Designing a nanobody against acetone carboxylase subunit gamma

A surface that mixes acidic side chains with aromatic rings poses an awkward chemical problem. Carboxylates are costly to pull out of water unless they find a charge or hydrogen bond in return, while the rings beside them offer flat faces to pack against. The site considered here, on the gamma subunit of a bacterial acetone carboxylase, presented both across its strands and adjoining loops.

Every structure and outcome below comes from a prediction, and no affinity was measured.

The target sequence: MNIPGEDRTQCDVCSSLSESEYGYSKYGWPDHDVDLPDAAGSLVMVKDLKPLSERKLQLWRCPGCGAWFLYTTDYEYLTNGTEDEQFLTRLSEEEAAEYLNRPEAP

The starting nanobody: QVQLVESGGGLVQAEGSLRLSCLVSGDFLRRYPMGWYRQAPGKQREFVARISKKGSTVYADSVRGRFTISKDNSKKTLYLQMGSLQPEDTAVYYCRLYTPRKYWGQGTQVTVSS

Computed backbone of the complex, before any changes:
Amino acid sequence: MNIPGEDRTQCDVCSSLSESEYGYSKYGWPDHDVDLPDAAGSLVMVKDLKPLSERKLQLWRCPGCGAWFLYTTDYEYLTNGTEDEQFLTRLSEEEAAEYLNRPEAP
Amino acid sequence: QVQLVESGGGLVQAEGSLRLSCLVSGDFLRRYPMGWYRQAPGKQREFVARISKKGSTVYADSVRGRFTISKDNSKKTLYLQMGSLQPEDTAVYYCRLYTPRKYWGQGTQVTVSS
Repeated sequence: MNIPGEDRTQCDVCSSLSESEYGYSKYGWPDHDVDLPDAAGSLVMVKDLKPLSERKLQLWRCPGCGAWFLYTTDYEYLTNGTEDEQFLTRLSEEEAAEYLNRPEAP
Repeated sequence: QVQLVESGGGLVQAEGSLRLSCLVSGDFLRRYPMGWYRQAPGKQREFVARISKKGSTVYADSVRGRFTISKDNSKKTLYLQMGSLQPEDTAVYYCRLYTPRKYWGQGTQVTVSS
């Protein structure tokens, strides 16, 4: 029995994206890199919650099924190379509404 | 809420072995990548190893071949098996959950005497 309208296995874009996806790069160690799944590139940014930050926080949406995702980036200087990270997190409709209703940063 | 508890550190002689554990609350170990980092006195933190939610692993060159990261989802525990330990491995070791908010354990001290 399928729950109508929310089955991610029916979306050609979203079905390859899990609840949480992780991307990684490390300066000086390119064989450690892990890309986000290719499907992440098909998502559309709807709102940039921290447009002036070097650590991104953005609300993204699947153009195929309307699913919501949060895109965040971080970095850290480590003794064995800078670590650059990307996170893509599937949101519930309630979570997405919370971000949509936030005041935009100046 | 996320809780991460490291254990298994201690004093060991060079060439010895230790196994570190990180107890992970909830279902987070199954759902997210996990990693080990370390920090020696007066130095910045250093990446040691990472394991993806599906079990693939990455190691810093300084520990490749000597350390093994693993996990047991049924015990909600992340492990770091450390072999051929050297004084340069002396540090506080931290486990980390790879979520947008960084979650770290409290750390466990490993001291390798020559």

Residues are numbered sequentially along each chain, not by an antibody scheme. In the starting model, the binding loops CDR1 and CDR2 lay against a stretch of the target that included Ser20, Tyr22 and Tyr24. CDR3 reached the target's Tyr22 and Phe87 and an acidic cluster of Asp74, Glu76, Glu83 and Glu85, while the nanobody framework met the target loop from Leu78 to Asn80. Each variant was made from the best design so far, the current lead, and compared with it.

Carrying Tyr98Gly/Lys102Arg in CDR3, the complex was predicted to be more stable than the starting one. The binder's Tyr98 had packed against target Tyr22, whereas glycine only grazed Tyr22 and Phe87. Lys102 had formed salt bridges with target Asp74 and Glu76, and arginine extended these to Glu83 and Glu85. Its broad guanidinium group plausibly suited the clustered carboxylates, although neither mutation was tested alone. Elsewhere, binder Phe47 gained packing against target Lys26, and binder Arg50 a hydrogen bond to target Tyr24. This variant became the current lead.

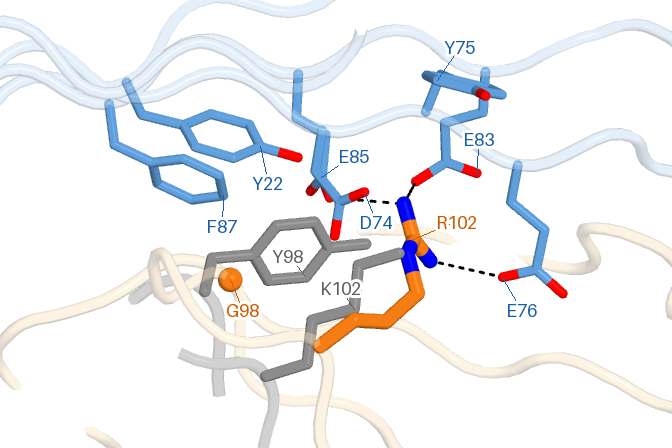
Tyr98Gly/Lys102Arg, with old side chains in gray, new ones in orange, and target residues including Tyr22, Asp74, Glu76, Glu83 and Glu85 in blue. Here and below, any dashes link polar atoms that lie close in one sampled model; the discussion ignores those that don't recur across predictions.

Due to Pro33Ile/Arg50Ser/Pro100Arg, the modelled interaction was severely undermined. In the current lead, binder Pro33 rested on target Tyr22, Arg50 on Tyr22 and Tyr24, and Pro100 on Phe87. The variant thus altered an aromatic contact in every CDR. It could not be placed reliably on the target, so its new contacts were unknown.

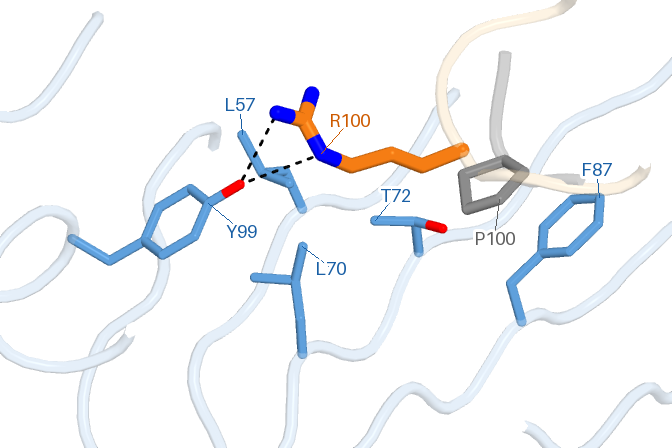
Pro100Arg near target Leu70, Thr72 and Phe87.

After Tyr32Thr/Pro33Val/Arg96Tyr, the predicted affinity was much lower. The binder's Tyr32 and Pro33 had lain against target Ser20 and Tyr22, and Arg96 had paired with target Glu85. No trustworthy arrangement emerged. Losing a positive charge beside the acidic cluster may have hurt, but so may the changes in CDR1.

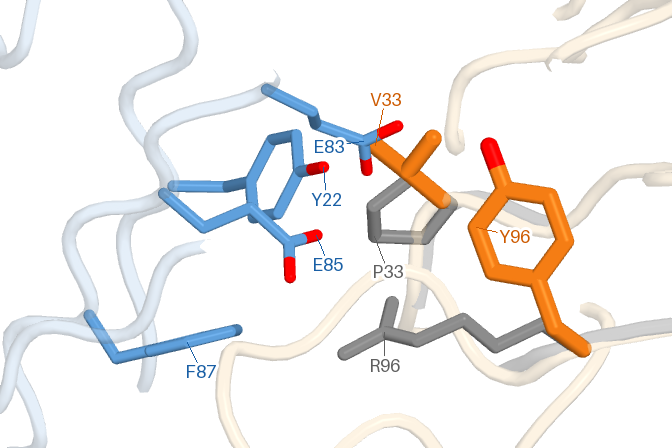
Pro33Val and Arg96Tyr, overlaid on the earlier design's pose, with target Tyr22, Glu83, Glu85 and Phe87.

With Arg50Met alone, the computed complex appeared far less stable than the current lead, and its geometry was uncertain. This CDR2 arginine had packed against target Tyr22 and Tyr24 and hydrogen bonded to the latter. Methionine is also long and flexible, which suggested that the missing ingredient was arginine's flat, charged, hydrogen-bonding tip.

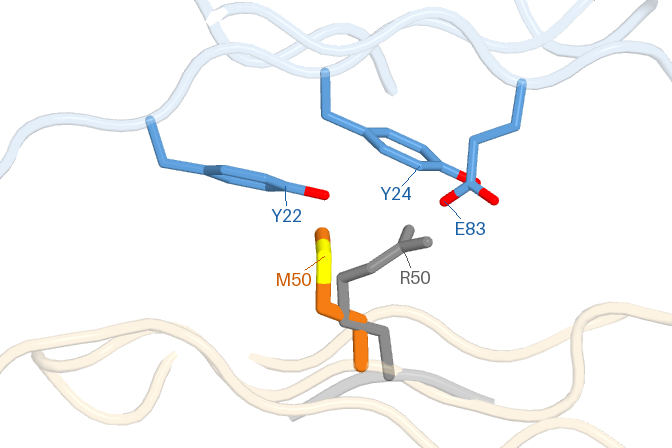
Arg50Met beside target Tyr22, Tyr24 and Glu83.

Arg50Ser sharply undermined the predicted interaction. Serine can form hydrogen bonds, but it was probably too short to reach the target tyrosines as arginine had, and no dependable binding mode was found. Taken with the methionine result, this implied that neither polarity nor length was enough by itself.

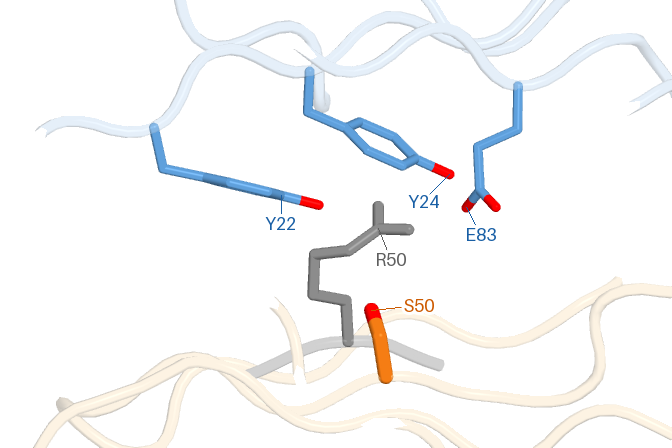
Arg50Ser with target Tyr22, Tyr24 and Glu83.

After Pro33Thr/Gly98Glu, the expected affinity fell steeply. The binder gave up the proline that lay on target Tyr22, and gained an acid where glycine had brushed Tyr22 and Phe87. Repulsion from the nearby target Glu85 was a reasonable suspect, but without a credible structure or separate mutations it remained a guess.

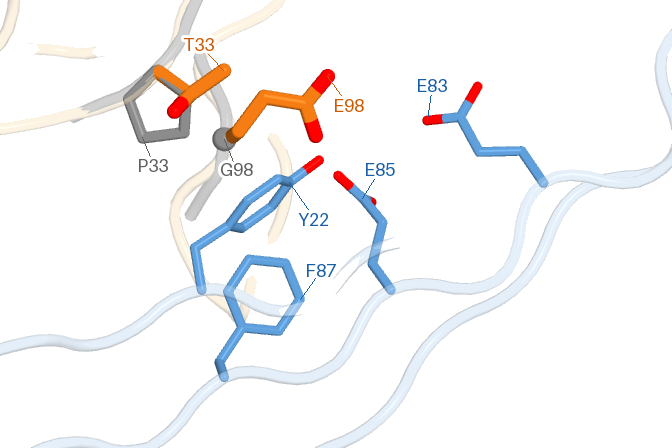
Pro33Thr/Gly98Glu, superimposed on the earlier pose, near target Tyr22, Glu83, Glu85 and Phe87.

Carrying Pro33Arg/Arg50Asn/Arg96Ile, the modelled complex looked much less stable than the current lead. These mutations replaced the binder residues that met target Tyr22, Tyr24 and Glu85, and left the nanobody's position unresolved. Given the earlier single mutations, losing Arg50 could have been sufficient.

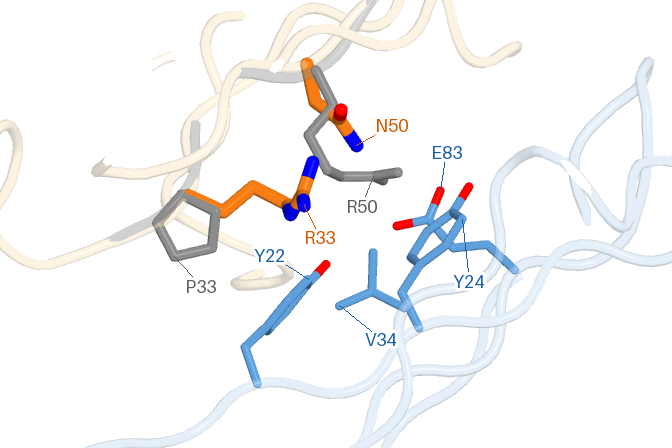
Pro33Arg and Arg50Asn, laid onto the earlier pose, with target Tyr22, Tyr24 and Glu83.

Due to Val58Asn in CDR2, the predicted interaction was reinforced. Both valine and asparagine packed against His32, in a helical part of the target, so the contacts did not explain the gain. A polar amide may simply have been more comfortable beside the histidine ring. The mutation was carried forward into the current lead.

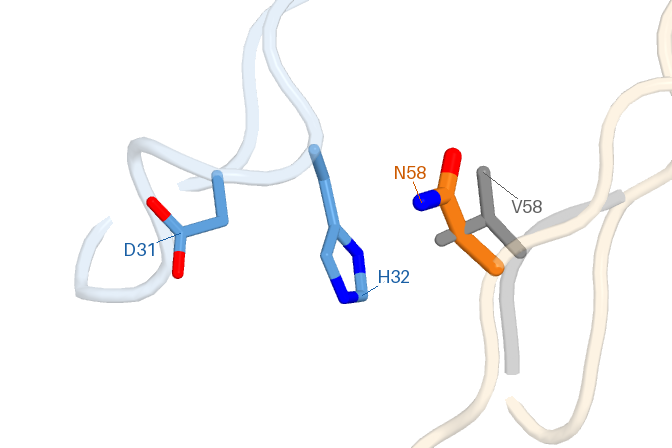
Val58Asn next to target Asp31 and His32.

After Lys53Arg/Tyr59His/Gly98His, the computed affinity was about the same. Binder Arg53 kept lysine's hydrogen bond to the backbone of target Ser20. His59 only skimmed target His32, where Tyr59 had made a backbone hydrogen bond. His98 packed against target Tyr22 and hydrogen bonded to it and to Glu85. Gains and losses may have cancelled, and the variant was not kept.

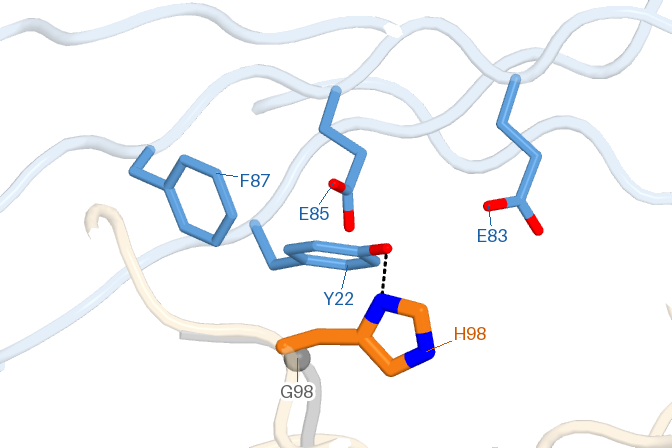
Gly98His among target Tyr22, Glu83, Glu85 and Phe87.

Carrying Gly98His/Thr99His/Arg101Asp, the complex was predicted to be more stable than the current lead, and this variant took its place. Binder His98 again replaced glycine's glancing contacts with packing on target Tyr22 and hydrogen bonds to Tyr22 and Glu85. Position 99 still hardly met target Phe87, and position 101 had no lasting target contact before or after. Binder Arg96 gained a salt bridge to target Glu83, while Arg102 lost its bridge to Glu85 and came near the target's like-charged Arg55. His98 offered the most visible explanation, but the credit belonged to the combination.

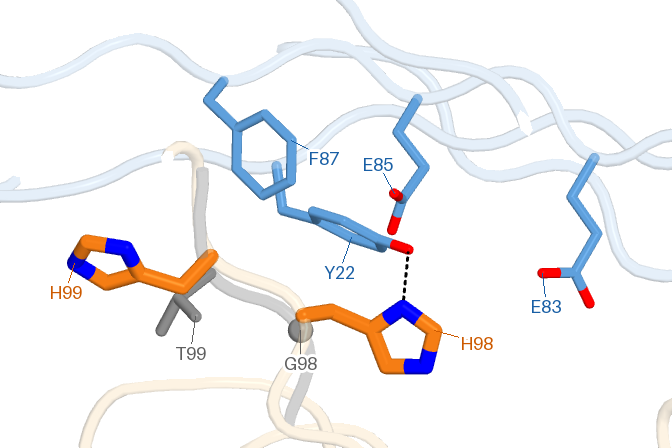
Gly98His and Thr99His with target Tyr22, Glu83, Glu85 and Phe87.

Owing to Pro33Phe/Arg96Glu/Pro100Met, the modelled interaction was greatly weakened, with no convincing placement of the nanobody. The binder's prolines had rested on target Tyr22 and Phe87, and Arg96 had bridged Glu83 and Glu85. A glutamate at 96 would probably turn that attraction into repulsion, though replacing the rigid prolines could also have reshaped the loops.

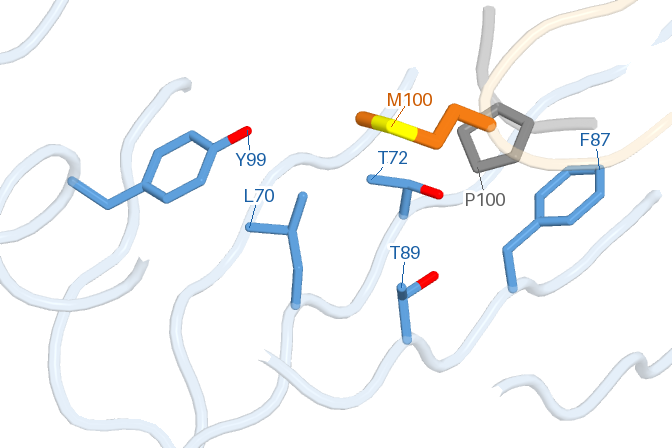
Pro100Met, overlaid on the earlier pose, near target Leu70, Thr72 and Phe87.

After Lys53Arg/Tyr59His, the predicted affinity was essentially unchanged, and the current lead stayed. Binder Arg53 retained the bond to the target's Ser20 backbone and added one to Ser18, while Arg50 lost its hydrogen bond to target Tyr24. Either residue at 59 made only faint contact with target His32. Since this pair had also been neutral alongside Gly98His, the result hinted that His98 had needed its CDR3 neighbours to bring a gain.

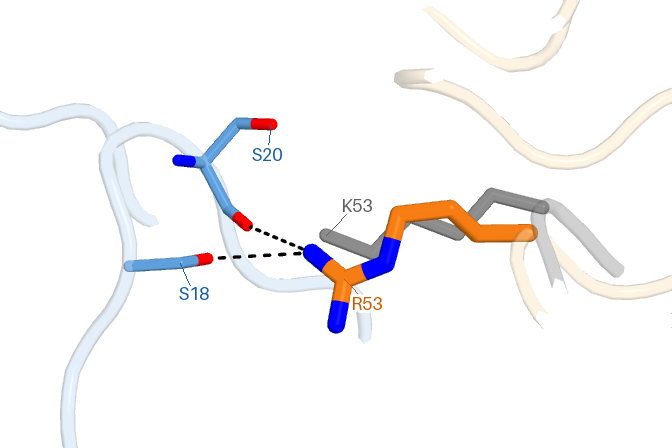
Lys53Arg beside target Ser18 and Ser20.

With Arg50Gly/Arg96Glu, the computed complex appeared far less stable than the current lead. By now binder Arg50 formed a salt bridge with target Glu83 as well as contacting Tyr24, and Arg96 paired with Glu83 and Glu85. The variant's contacts could not be established, but removing both arginines and adding an acid probably left these carboxylates poorly matched.

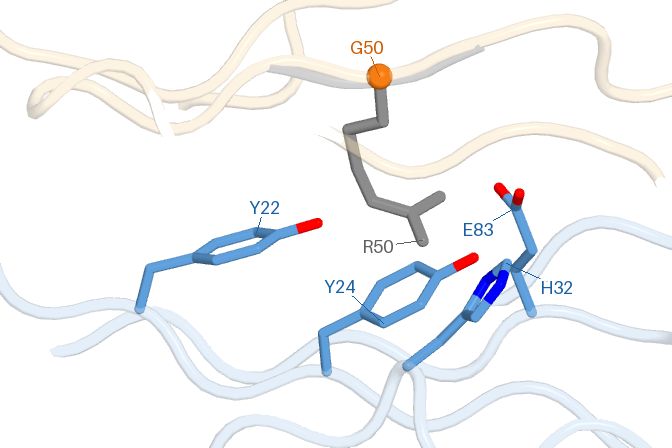
Arg50Gly, superimposed on the earlier pose, with target Tyr22, Tyr24, His32 and Glu83.

Due to Tyr32Asn/Arg96Glu, the predicted interaction was badly undermined, and no reliable structure resulted. Binder Tyr32 had only grazed target Ser20 in the current lead, so the charge reversal facing target Glu83 and Glu85 seemed the likelier cause. A role for the tyrosine in shaping CDR1 could not be excluded.

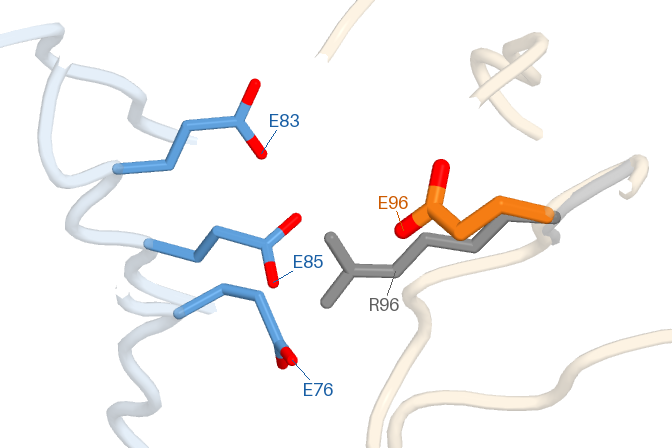
Arg96Glu, laid onto the earlier pose, near target Glu76, Glu83 and Glu85.

After Arg31Ile/His98Asp/Arg102Lys, the expected affinity was much lower. Binder position 31 traded a salt bridge with target Glu19 for a backbone hydrogen bond to Ser20. Asp98 still packed against and hydrogen bonded to target Tyr22, but put a negative charge beside Glu85. Lys102 held on to target Asp74 and exchanged Glu76 for Glu85. Poorer charge matching apparently outweighed new links from binder Lys53 to target Ser18 and from Arg96 to Glu76.

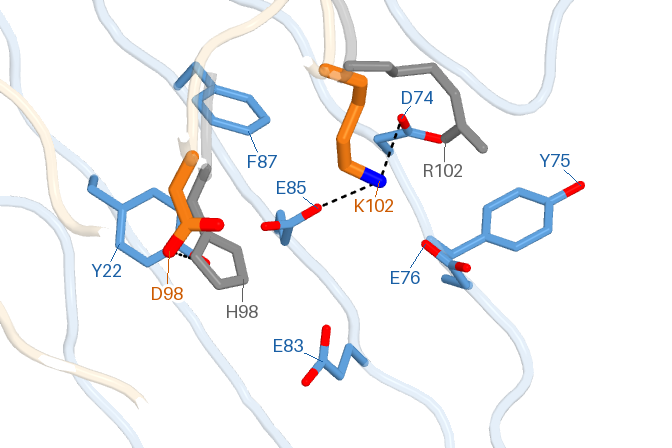
His98Asp and Arg102Lys with target Tyr22, Asp74, Glu76 and Glu85.

Carrying Tyr59His/His98Tyr/Pro100Val, the modelled complex looked far less stable than the current lead. Binder Tyr98 lay against target Tyr22 but lacked histidine's hydrogen bonds, and Val100 met target Thr72 where proline had met Phe87. Binder Gln44 and Arg102 lost their packing on target Thr79 and Asp74, respectively, although Lys53 gained a bond to Ser18. Position 59 remained a marginal contact, and histidine had been tolerated there before, which pointed toward the CDR3 mutations.

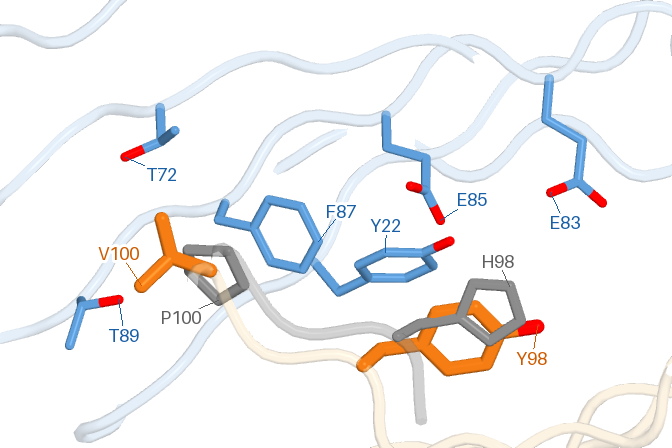
His98Tyr and Pro100Val near target Tyr22, Thr72, Glu85 and Phe87.

The best design overall differed from the start by Val58Asn/Tyr98His/Thr99His/Arg101Asp/Lys102Arg. It was predicted to bind far better than the starting nanobody, with moderate confidence in the modelled interface.

Its sequence: QVQLVESGGGLVQAEGSLRLSCLVSGDFLRRYPMGWYRQAPGKQREFVARISKKGSTNYADSVRGRFTISKDNSKKTLYLQMGSLQPEDTAVYYCRLHHPDRYWGQGTQVTVSS

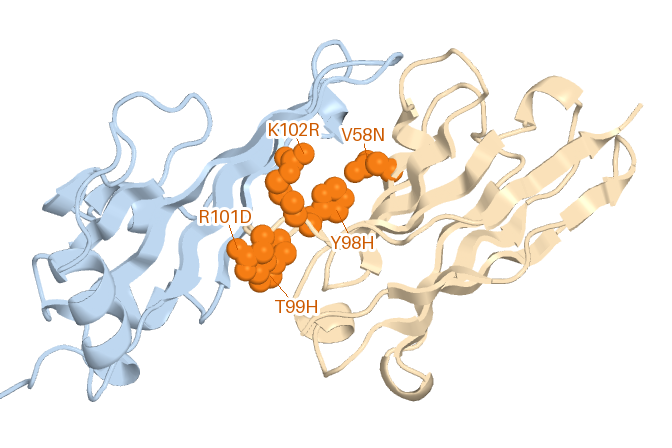
The whole final complex, with the target in pale blue, the binder in pale orange, and side chains that differ from the start as orange spheres.

The predictions favored a binder that met this target's acids with arginines and its rings with close packing. The clearest evidence was for binder Arg50, against target Tyr24 and Glu83, where neither methionine nor serine could substitute. The favored design also placed Arg96 by target Glu83 and Glu85, Arg102 by Asp74 and Glu76, and Arg31 by Glu19. Its Pro33 and Pro100 covered target Tyr22 and Phe87, and its His98 supplied a ring that could both pack and hydrogen bond, though these positions, like 31, 96 and 102, were only changed in combinations. Asparagine was preferred to valine at binder position 58, beside target His32, while positions 53 and 59 tolerated similar side chains. The framework contacts along the target's Leu78 to Asn80 loop were never tested by mutation. Above all, the predictions argued against giving up the binder's Arg50, and against combinations that removed Arg96, replaced either proline, or put an acid at position 96 or 98.